# Side chains at work against the YncE family protein of *Mycolicibacterium hassiacum*

The most distinctive residue at this site is a phenylalanine on the target's surface, with greasy neighbours on one side and charged ones, both arginine and glutamate, around it. A binder here has to cover the grease and answer the charges.

Everything below about structure or binding is computed; nothing has been measured.

Target: MLVSISPDEEYFYLLRAGFAVEMATIDDGEPILGIIVPGAIPGALAAGPSGHVAYALSGEEQALYRLDFDNRTRDSLQLGVAPRRVVATDNYVFVGHDTQLSVVDVRSWTVISTLPLAAGTRDMALSADGSYLYVAGHQVVQVFSVADLVARVETEVAV

Starting binder: SLKEKAIKALEKAKKTLNEDDFLEFMMALHDFIVQKEKEAEGDEEMEEKVEELWELGREFVVNWKKMSPEEKKEMFQKILAIILLL

Backbone model:
Amino acid sequence: MLVSISPDEEYFYLLRAGFAVEMATIDDGEPILGIIVPGAIPGALAAGPSGHVAYALSGEEQALYRLDFDNRTRDSLQLGVAPRRVVATDNYVFVGHDTQLSVVDVRSWTVISTLPLAAGTRDMALSADGSYLYVAGHQVVQVFSVADLVARVETEVAV
Amino acid sequence: SLKEKAIKALEKAKKTLNEDDFLEFMMALHDFIVQKEKEAEGDEEMEEKVEELWELGREFVVNWKKMSPEEKKEMFQKILAIILLL
Repeated sequence: MLVSISPDEEYFYLLRAGFAVEMATIDDGEPILGIIVPGAIPGALAAGPSGHVAYALSGEEQALYRLDFDNRTRDSLQLGVAPRRVVATDNYVFVGHDTQLSVVDVRSWTVISTLPLAAGTRDMALSADGSYLYVAGHQVVQVFSVADLVARVETEVAV
Repeated sequence: SLKEKAIKALEKAKKTLNEDDFLEFMMALHDFIVQKEKEAEGDEEMEEKVEELWELGREFVVNWKKMSPEEKKEMFQKILAIILLL
């Protein structure tokens, strides 16, 4: 079971019993709040880089959830394709699937781009400064420039 | 109390059977179970009931959309029975 740590390092997020993403206190592991994510995928959880926000994936619903633990609210986004992994920046959420990568704009809360993945998604990571996205698939690591991923969408939308 | 909040939310969700009330109930149920989990340390009978609530909660959330109104009401009644024993 994977956990994700809040940016203030006071809490961590974990999936409880297959249905609740909890925010718990790091000091003693005391659960504070839970938010229900139907069909939550174990190990597919990312802390947002600011505030008390977490991102989780629902396999059965094929959805991305944004979980706000300050207001105890959830916001879902249909992906239409089974997701596997998630990582987040301030402005974008990246979801790895078996054959594609989804780019989500946090402000609009929409999928703004999809790109093919040659070897699926076993794991994902951002570079320390957030400039690059690494997608580890079967025996292959694909590297994407985050700036290039998002610039594509802005050019297409404007025209 | 968390018990009273969970029962109130359960009764509302059972009456309306809408998804918003169901999710509110599940959040109240989560808080109740967490409380009872702490109280149950060292009490095998209580620990067993707490584990059953976790399992029923998971089953309910996973299957909610596929369940008939009758199946949903049966699950609410199963969960209520355990809440009342804790």

The phenylalanine is the target's Phe19. In the starting complex, the binder's Trp54, Arg58 and Val61 (helix 3) and Met26 (helix 2) all pack against it. Val61 and Met26 also reach the target's Ile36. Around them sit charge pairs: the binder's Asp31 with the target's Arg72, Glu37 with Arg16, Lys38 with Glu30, and Lys66 with Glu60. The binder's Glu19 sits near the target's Glu61, two like charges. Each round below is compared with the incumbent, the best design so far.

## Lysine 65 to tyrosine

Lysine 65 to tyrosine: a worse binder, by prediction. The incumbent stays. Lys65, on helix 3, makes only a marginal contact with the target's Glu61, and with tyrosine the complex is no longer predicted with confidence. A likely reason is charge: lysine suits a patch holding Glu60 and Glu61, and tyrosine gives that up.

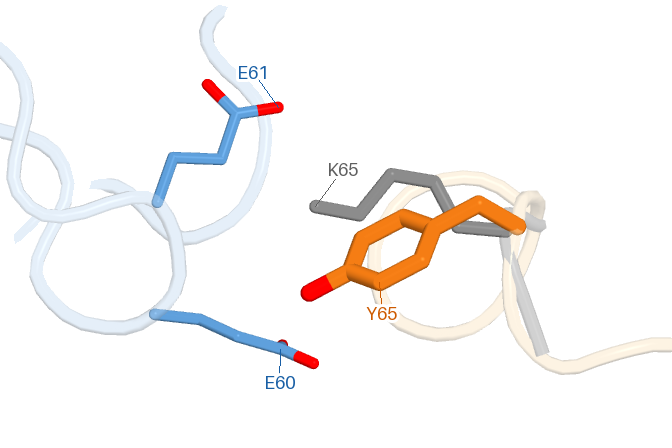
Lysine 65 to tyrosine, laid onto the earlier design's pose, near the target's Glu60 and Glu61; old side chain gray, new one orange, target residues blue. The close-ups each come from a single predicted structure, whose polar contacts are dashed; the text counts only contacts that most of the models share.

## Arginine 58 to tyrosine

Carrying arginine 58 to tyrosine, the binder is predicted to bind better than the incumbent, and it takes over that role. On helix 3, Arg58 packs on the target's Ala17, Gly18 and Phe19. Tyr58 keeps Gly18 and Phe19 but lets Ala17 go. The gain probably comes from putting an aromatic ring, rather than a charged chain, beside Phe19.

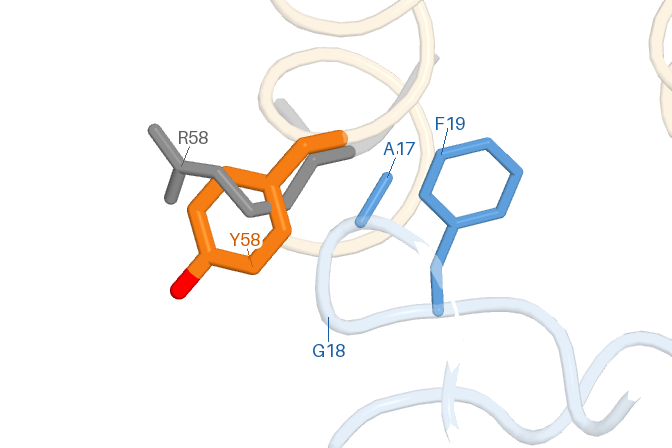
Arginine 58 to tyrosine, with the target's Ala17, Gly18 and Phe19.

## Leucine 23 to isoleucine with methionine 27 to proline

Introduce leucine 23 to isoleucine and methionine 27 to proline together, and what you get is a large predicted decline in binding. The incumbent stays. Both residues are on helix 2: Leu23 packs on the target's Ile36 and Arg74, Met27 on Ile36 and Arg72. The double mutant has no reliable predicted placement on the target. Proline generally disrupts a helix, so it is a natural suspect, but this round cannot separate the two mutations.

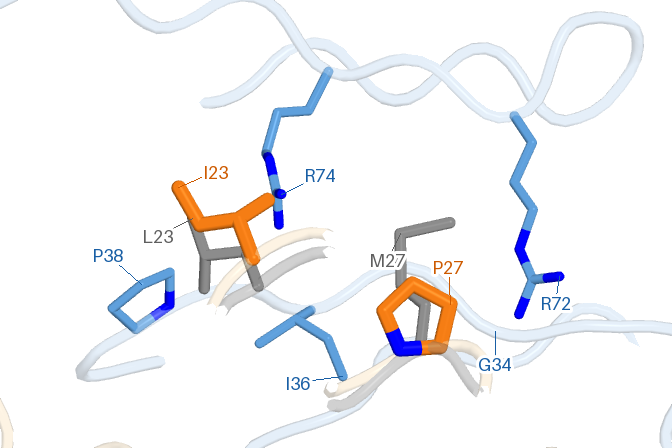
Methionine 27 to proline and leucine 23 to isoleucine, laid onto the earlier design's pose, with the target's Gly34, Ile36, Pro38, Arg72 and Arg74.

## Aspartate 31 to glutamate

Re: aspartate 31 to glutamate on this binder — it is predicted to bind the target far more loosely, so the incumbent stays. Asp31, on helix 2, forms a salt bridge with the target's Arg72. Glutamate carries the same charge on a slightly longer chain, yet the predicted complex loses its confidence. The contacts don't explain so large a drop; the extra length is the only obvious difference.

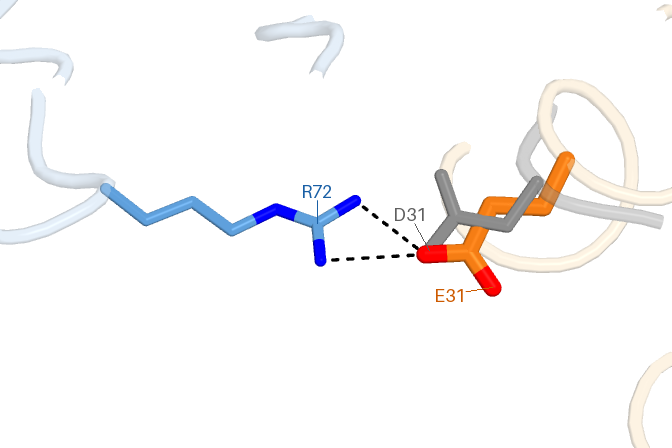
Aspartate 31 to glutamate, with the target's Arg72.

## Histidine 30 to lysine with lysine 38 to arginine

Change: histidine 30 to lysine, plus lysine 38 to arginine. Predicted effect on the binder's hold on the target: much looser. The incumbent stays. His30 packs on the target's Glu22 and hydrogen-bonds to it, while Lys38 pairs with Glu30; both are on helix 2. Neither new side chain can be placed with confidence. On charge alone both swaps look reasonable, so the contacts leave this result unexplained, and the blame can't be divided.

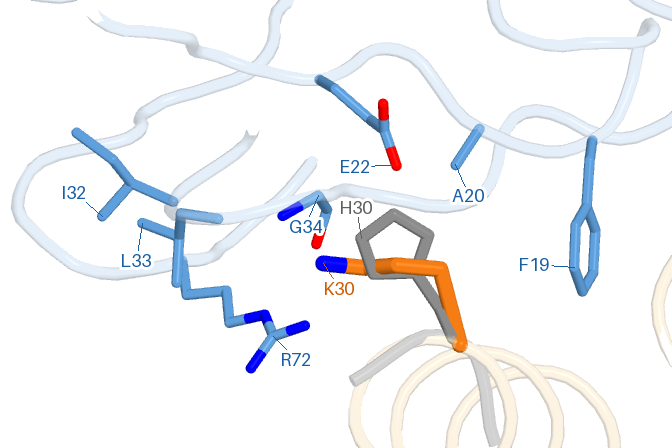
Histidine 30 to lysine, with the target's Phe19, Ala20, Glu22, Ile32, Leu33, Gly34 and Arg72.

## Leucine 23 to glutamine with histidine 30 to asparagine

Leucine 23 to glutamine and histidine 30 to asparagine: a far worse binder, according to the prediction. The incumbent stays. Leu23 gives up a greasy side chain that sits on Ile36 and Arg74 of the target, and His30 gives up the ring that lies on Glu22. The pair yields no trustworthy complex. Lost grease at 23 is a plausible contributor, but the two mutations arrive together.

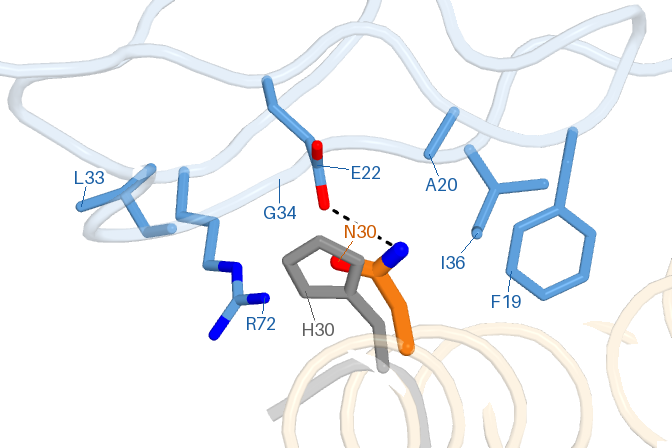
Histidine 30 to asparagine, with the target's Phe19, Ala20, Glu22, Leu33, Gly34, Ile36 and Arg72.

## Glycine 57 to isoleucine

Carrying glycine 57 to isoleucine, the binder is predicted to bind much worse than the incumbent, which stays in place. Gly57 sits on helix 3 and just grazes the target's Phe19. With isoleucine there, the binder's position on the target becomes uncertain. Crowding is the likely trouble: a bulky, branched side chain appears where there was none.

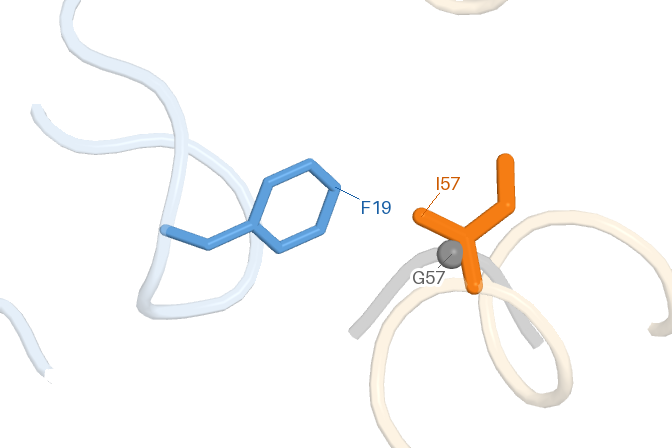
Glycine 57 to isoleucine, with the target's Phe19.

## Lysine 38 to isoleucine

Introduce lysine 38 to isoleucine and what you get is essentially no shift in predicted binding. The incumbent stays. Lys38 has a salt bridge with the target's Glu30; Ile38 has no lasting contact with the target at all. The inference is that this charge pair, out at a loop, contributes little to the predicted binding.

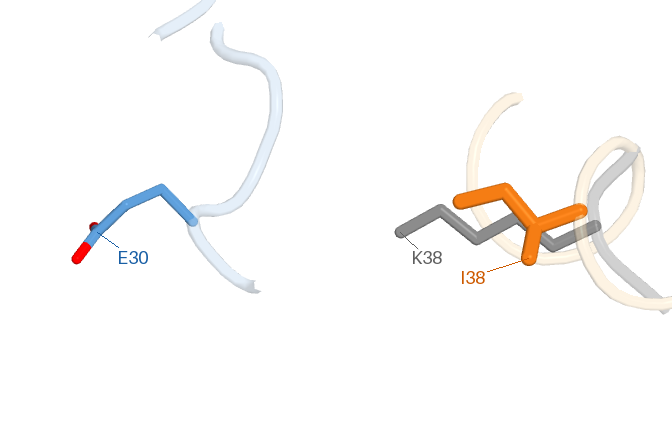
Lysine 38 to isoleucine, with the target's Glu30.

## Valine 62 to asparagine

Re: valine 62 to asparagine on this binder — it is predicted to hold the target more tightly, and it becomes the incumbent. Val62, on helix 3, has only a glancing contact with the target's Glu60. Asn62 instead hydrogen-bonds, through its side chain, to the backbone of the target's Gly39. The binder's Lys66 also picks up a salt bridge with Glu60. A polar side chain plausibly suits this spot because it can satisfy exposed backbone, which valine cannot.

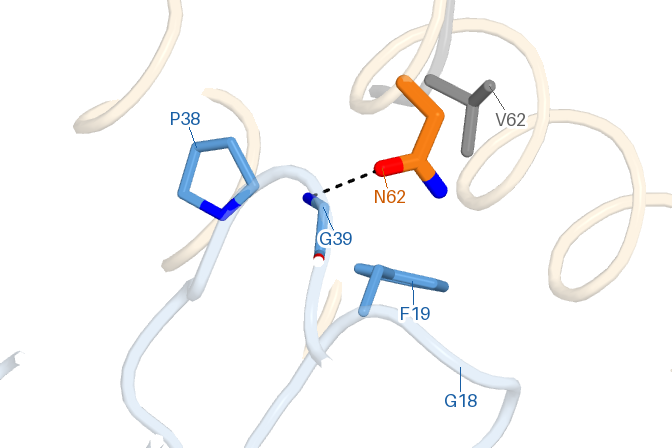
Valine 62 to asparagine, with the target's Gly18, Phe19, Pro38 and Gly39.

## Methionine 27 to tyrosine

Change: methionine 27 to tyrosine. Predicted effect on the binder's hold on the target: looser. The incumbent stays. Tyr27 keeps Met27's contacts with the target's Ile36 and Arg72 and adds Ile35. Elsewhere, the binder's Val34 gains Pro31, and Glu19 is no longer close to Glu61. All of that looks favorable, so the contacts don't account for the loss.

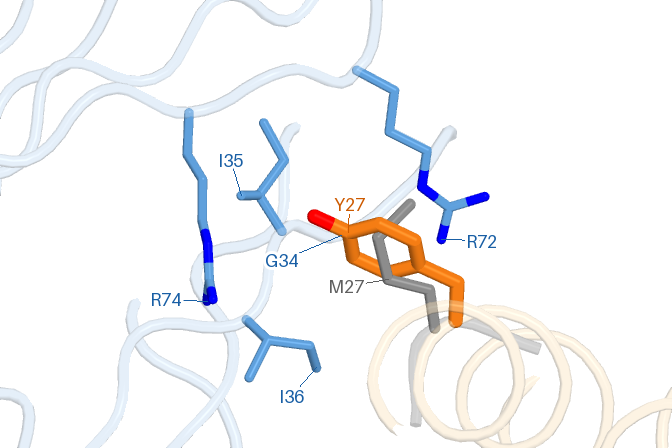
Methionine 27 to tyrosine, with the target's Gly34, Ile35, Ile36, Arg72 and Arg74.

## Methionine 26 to alanine

Methionine 26 to alanine: a worse binder, again by prediction. The incumbent stays. Met26, on helix 2, covers both Phe19 and Ile36 of the target. Ala26 still touches Ile36 but loses Phe19. Size is the likely reason: alanine is too short to cover as much greasy surface.

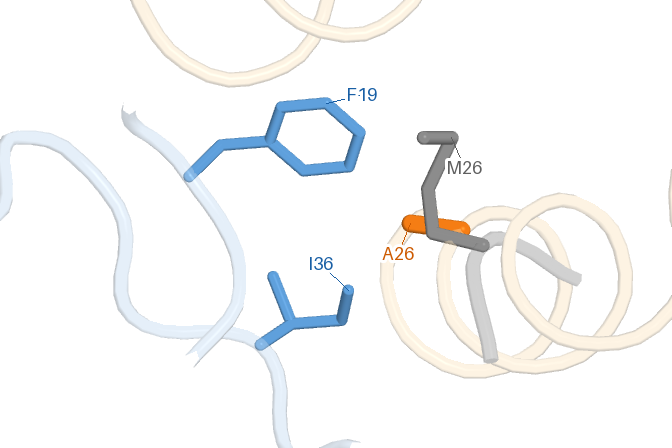
Methionine 26 to alanine, with the target's Phe19 and Ile36.

## Aspartate 31 to glutamate, revisited

Carrying aspartate 31 to glutamate, this time alongside Tyr58 and Asn62, the binder is predicted to bind worse than the incumbent, which stays. Here the complex is resolved: Glu31 keeps the salt bridge with the target's Arg72, and the binder's His30 even gains contact with Ala20. The contacts therefore don't explain the loss. Still, keeping the charge pair is evidently not enough to match aspartate.

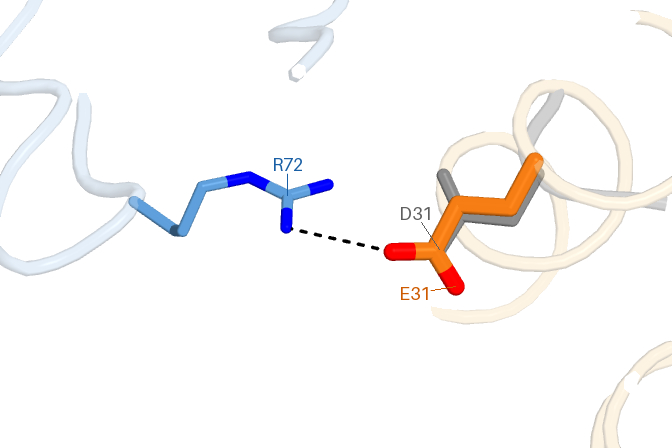
Aspartate 31 to glutamate, with the target's Arg72.

## Histidine 30 to tyrosine

Introduce histidine 30 to tyrosine and what you get is a predicted improvement in binding, and a new incumbent. Tyr30 keeps the packing and hydrogen bond with the target's Glu22 and spreads onto Ala20, Leu33 and Gly34. Val34 of the binder also gains Pro31. The larger ring probably helps by covering more surface while its hydroxyl keeps some polar character near Glu22.

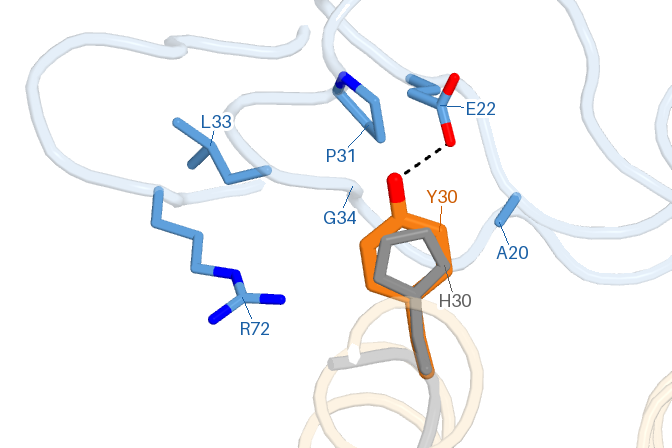
Histidine 30 to tyrosine, with the target's Ala20, Glu22, Pro31, Leu33, Gly34 and Arg72.

## Methionine 27 to glutamate with glutamate 41 to isoleucine

Re: methionine 27 to glutamate and glutamate 41 to isoleucine on this binder — together they are predicted to bind the target more tightly, and both carry forward. Glu27 swaps Met27's contact with Ile36 for a salt bridge with the target's Arg72, which it still packs against. The binder's Leu23 loses Ile36 as well. Residue 41, in a loop, has no lasting target contact before or after. The new charge pair is a reasonable explanation, though the mutations aren't tested separately.

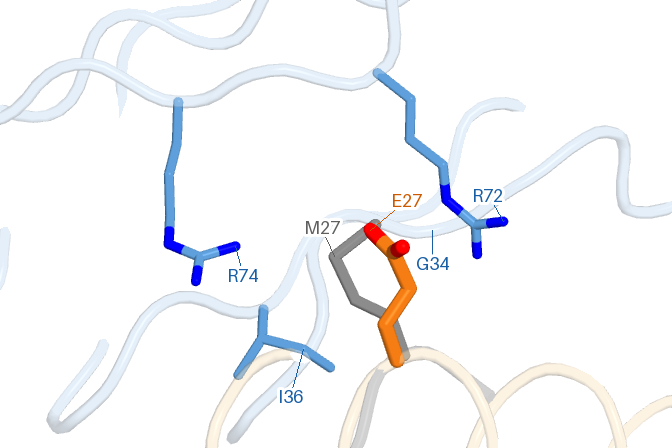
Methionine 27 to glutamate, with the target's Gly34, Ile36, Arg72 and Arg74.

## Leucine 23 to methionine with glutamate 37 to methionine

Change: leucine 23 to methionine, plus glutamate 37 to methionine. Predicted effect on the binder's hold on the target: much looser. The incumbent stays. Met23 keeps Arg74 and adds Pro38, while Met37 still lies against Arg16 but without Glu37's salt bridge. Tyr58 gains Ala17, Tyr30 loses Leu33, and Val34 loses Pro31. The lost charge pair may matter, but the round doesn't isolate it.

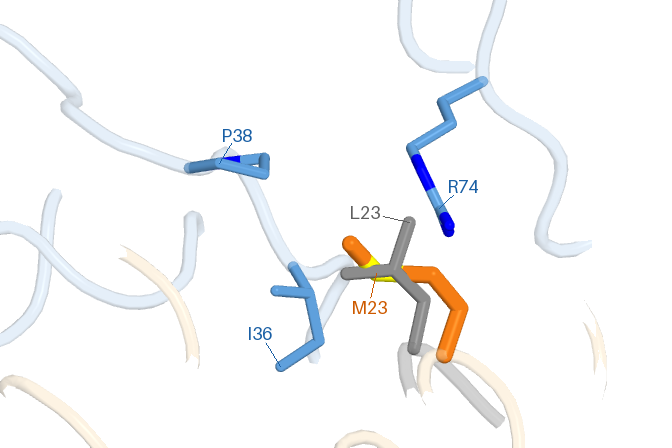
Leucine 23 to methionine, with the target's Ile36, Pro38 and Arg74.

## Glutamate 27 to leucine with tyrosine 30 to serine

Glutamate 27 to leucine and tyrosine 30 to serine: a far worse binder, as predicted. The incumbent stays. The first removes the charge facing Arg72; the second removes the ring that covers Ala20, Glu22, Leu33 and Gly34. No dependable complex comes out. Both losses could plausibly hurt, and their shares are unknown.

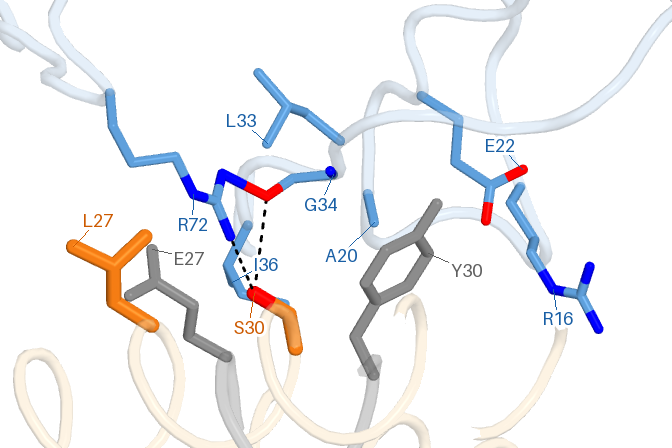
Tyrosine 30 to serine and glutamate 27 to leucine, with the target's Arg16, Ala20, Glu22, Leu33, Gly34, Ile36 and Arg72.

## Where the design ends up

The overall best is the incumbent with Glu27, Tyr30, Ile41, Tyr58 and Asn62, predicted to bind far better than the starting binder.

Final binder: SLKEKAIKALEKAKKTLNEDDFLEFMEALYDFIVQKEKEAIGDEEMEEKVEELWELGYEFVNNWKKMSPEEKKEMFQKILAIILLL

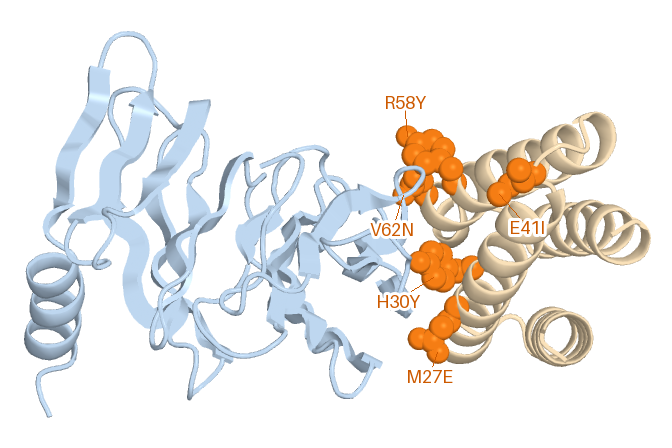
The whole final complex, target pale blue and binder pale orange, with the side chains that differ from the start as orange spheres.

## What this target wants from a binder

The predictions favor a greasy and aromatic center. Around Phe19 and Ile36, they favor methionine over alanine at 26 and tyrosine over arginine at 58. Trp54 and Val61 pack there too, but were never varied. Position 57 is best left as glycine.

At 30, tyrosine beats histidine on its own; lysine, asparagine and serine all fare badly, though always with a second mutation. Leucine at 23 looks worth keeping, with the same caveat for isoleucine, glutamine and methionine.

Arg72 favors acids. Aspartate at 31 outdoes glutamate in both tests, so length seems to matter as well as charge. Glutamate at 27 arrives in a favorable pair, while tyrosine there is worse alone.

At the edges, asparagine at 62 suits the backbone of Gly39, and lysine at 65 suits Glu61, with which it forms a salt bridge in the final complex. Glutamate at 37 pairs with Arg16, but its value isn't isolated. Lysine 38 looks dispensable, since isoleucine does about as well.

What to avoid, then, is bulk at 57, a shortened side chain at 26, and the loss of positive charge at 65. And don't trust a contact tally alone: tyrosine at 27 gains contacts and is still predicted to bind worse.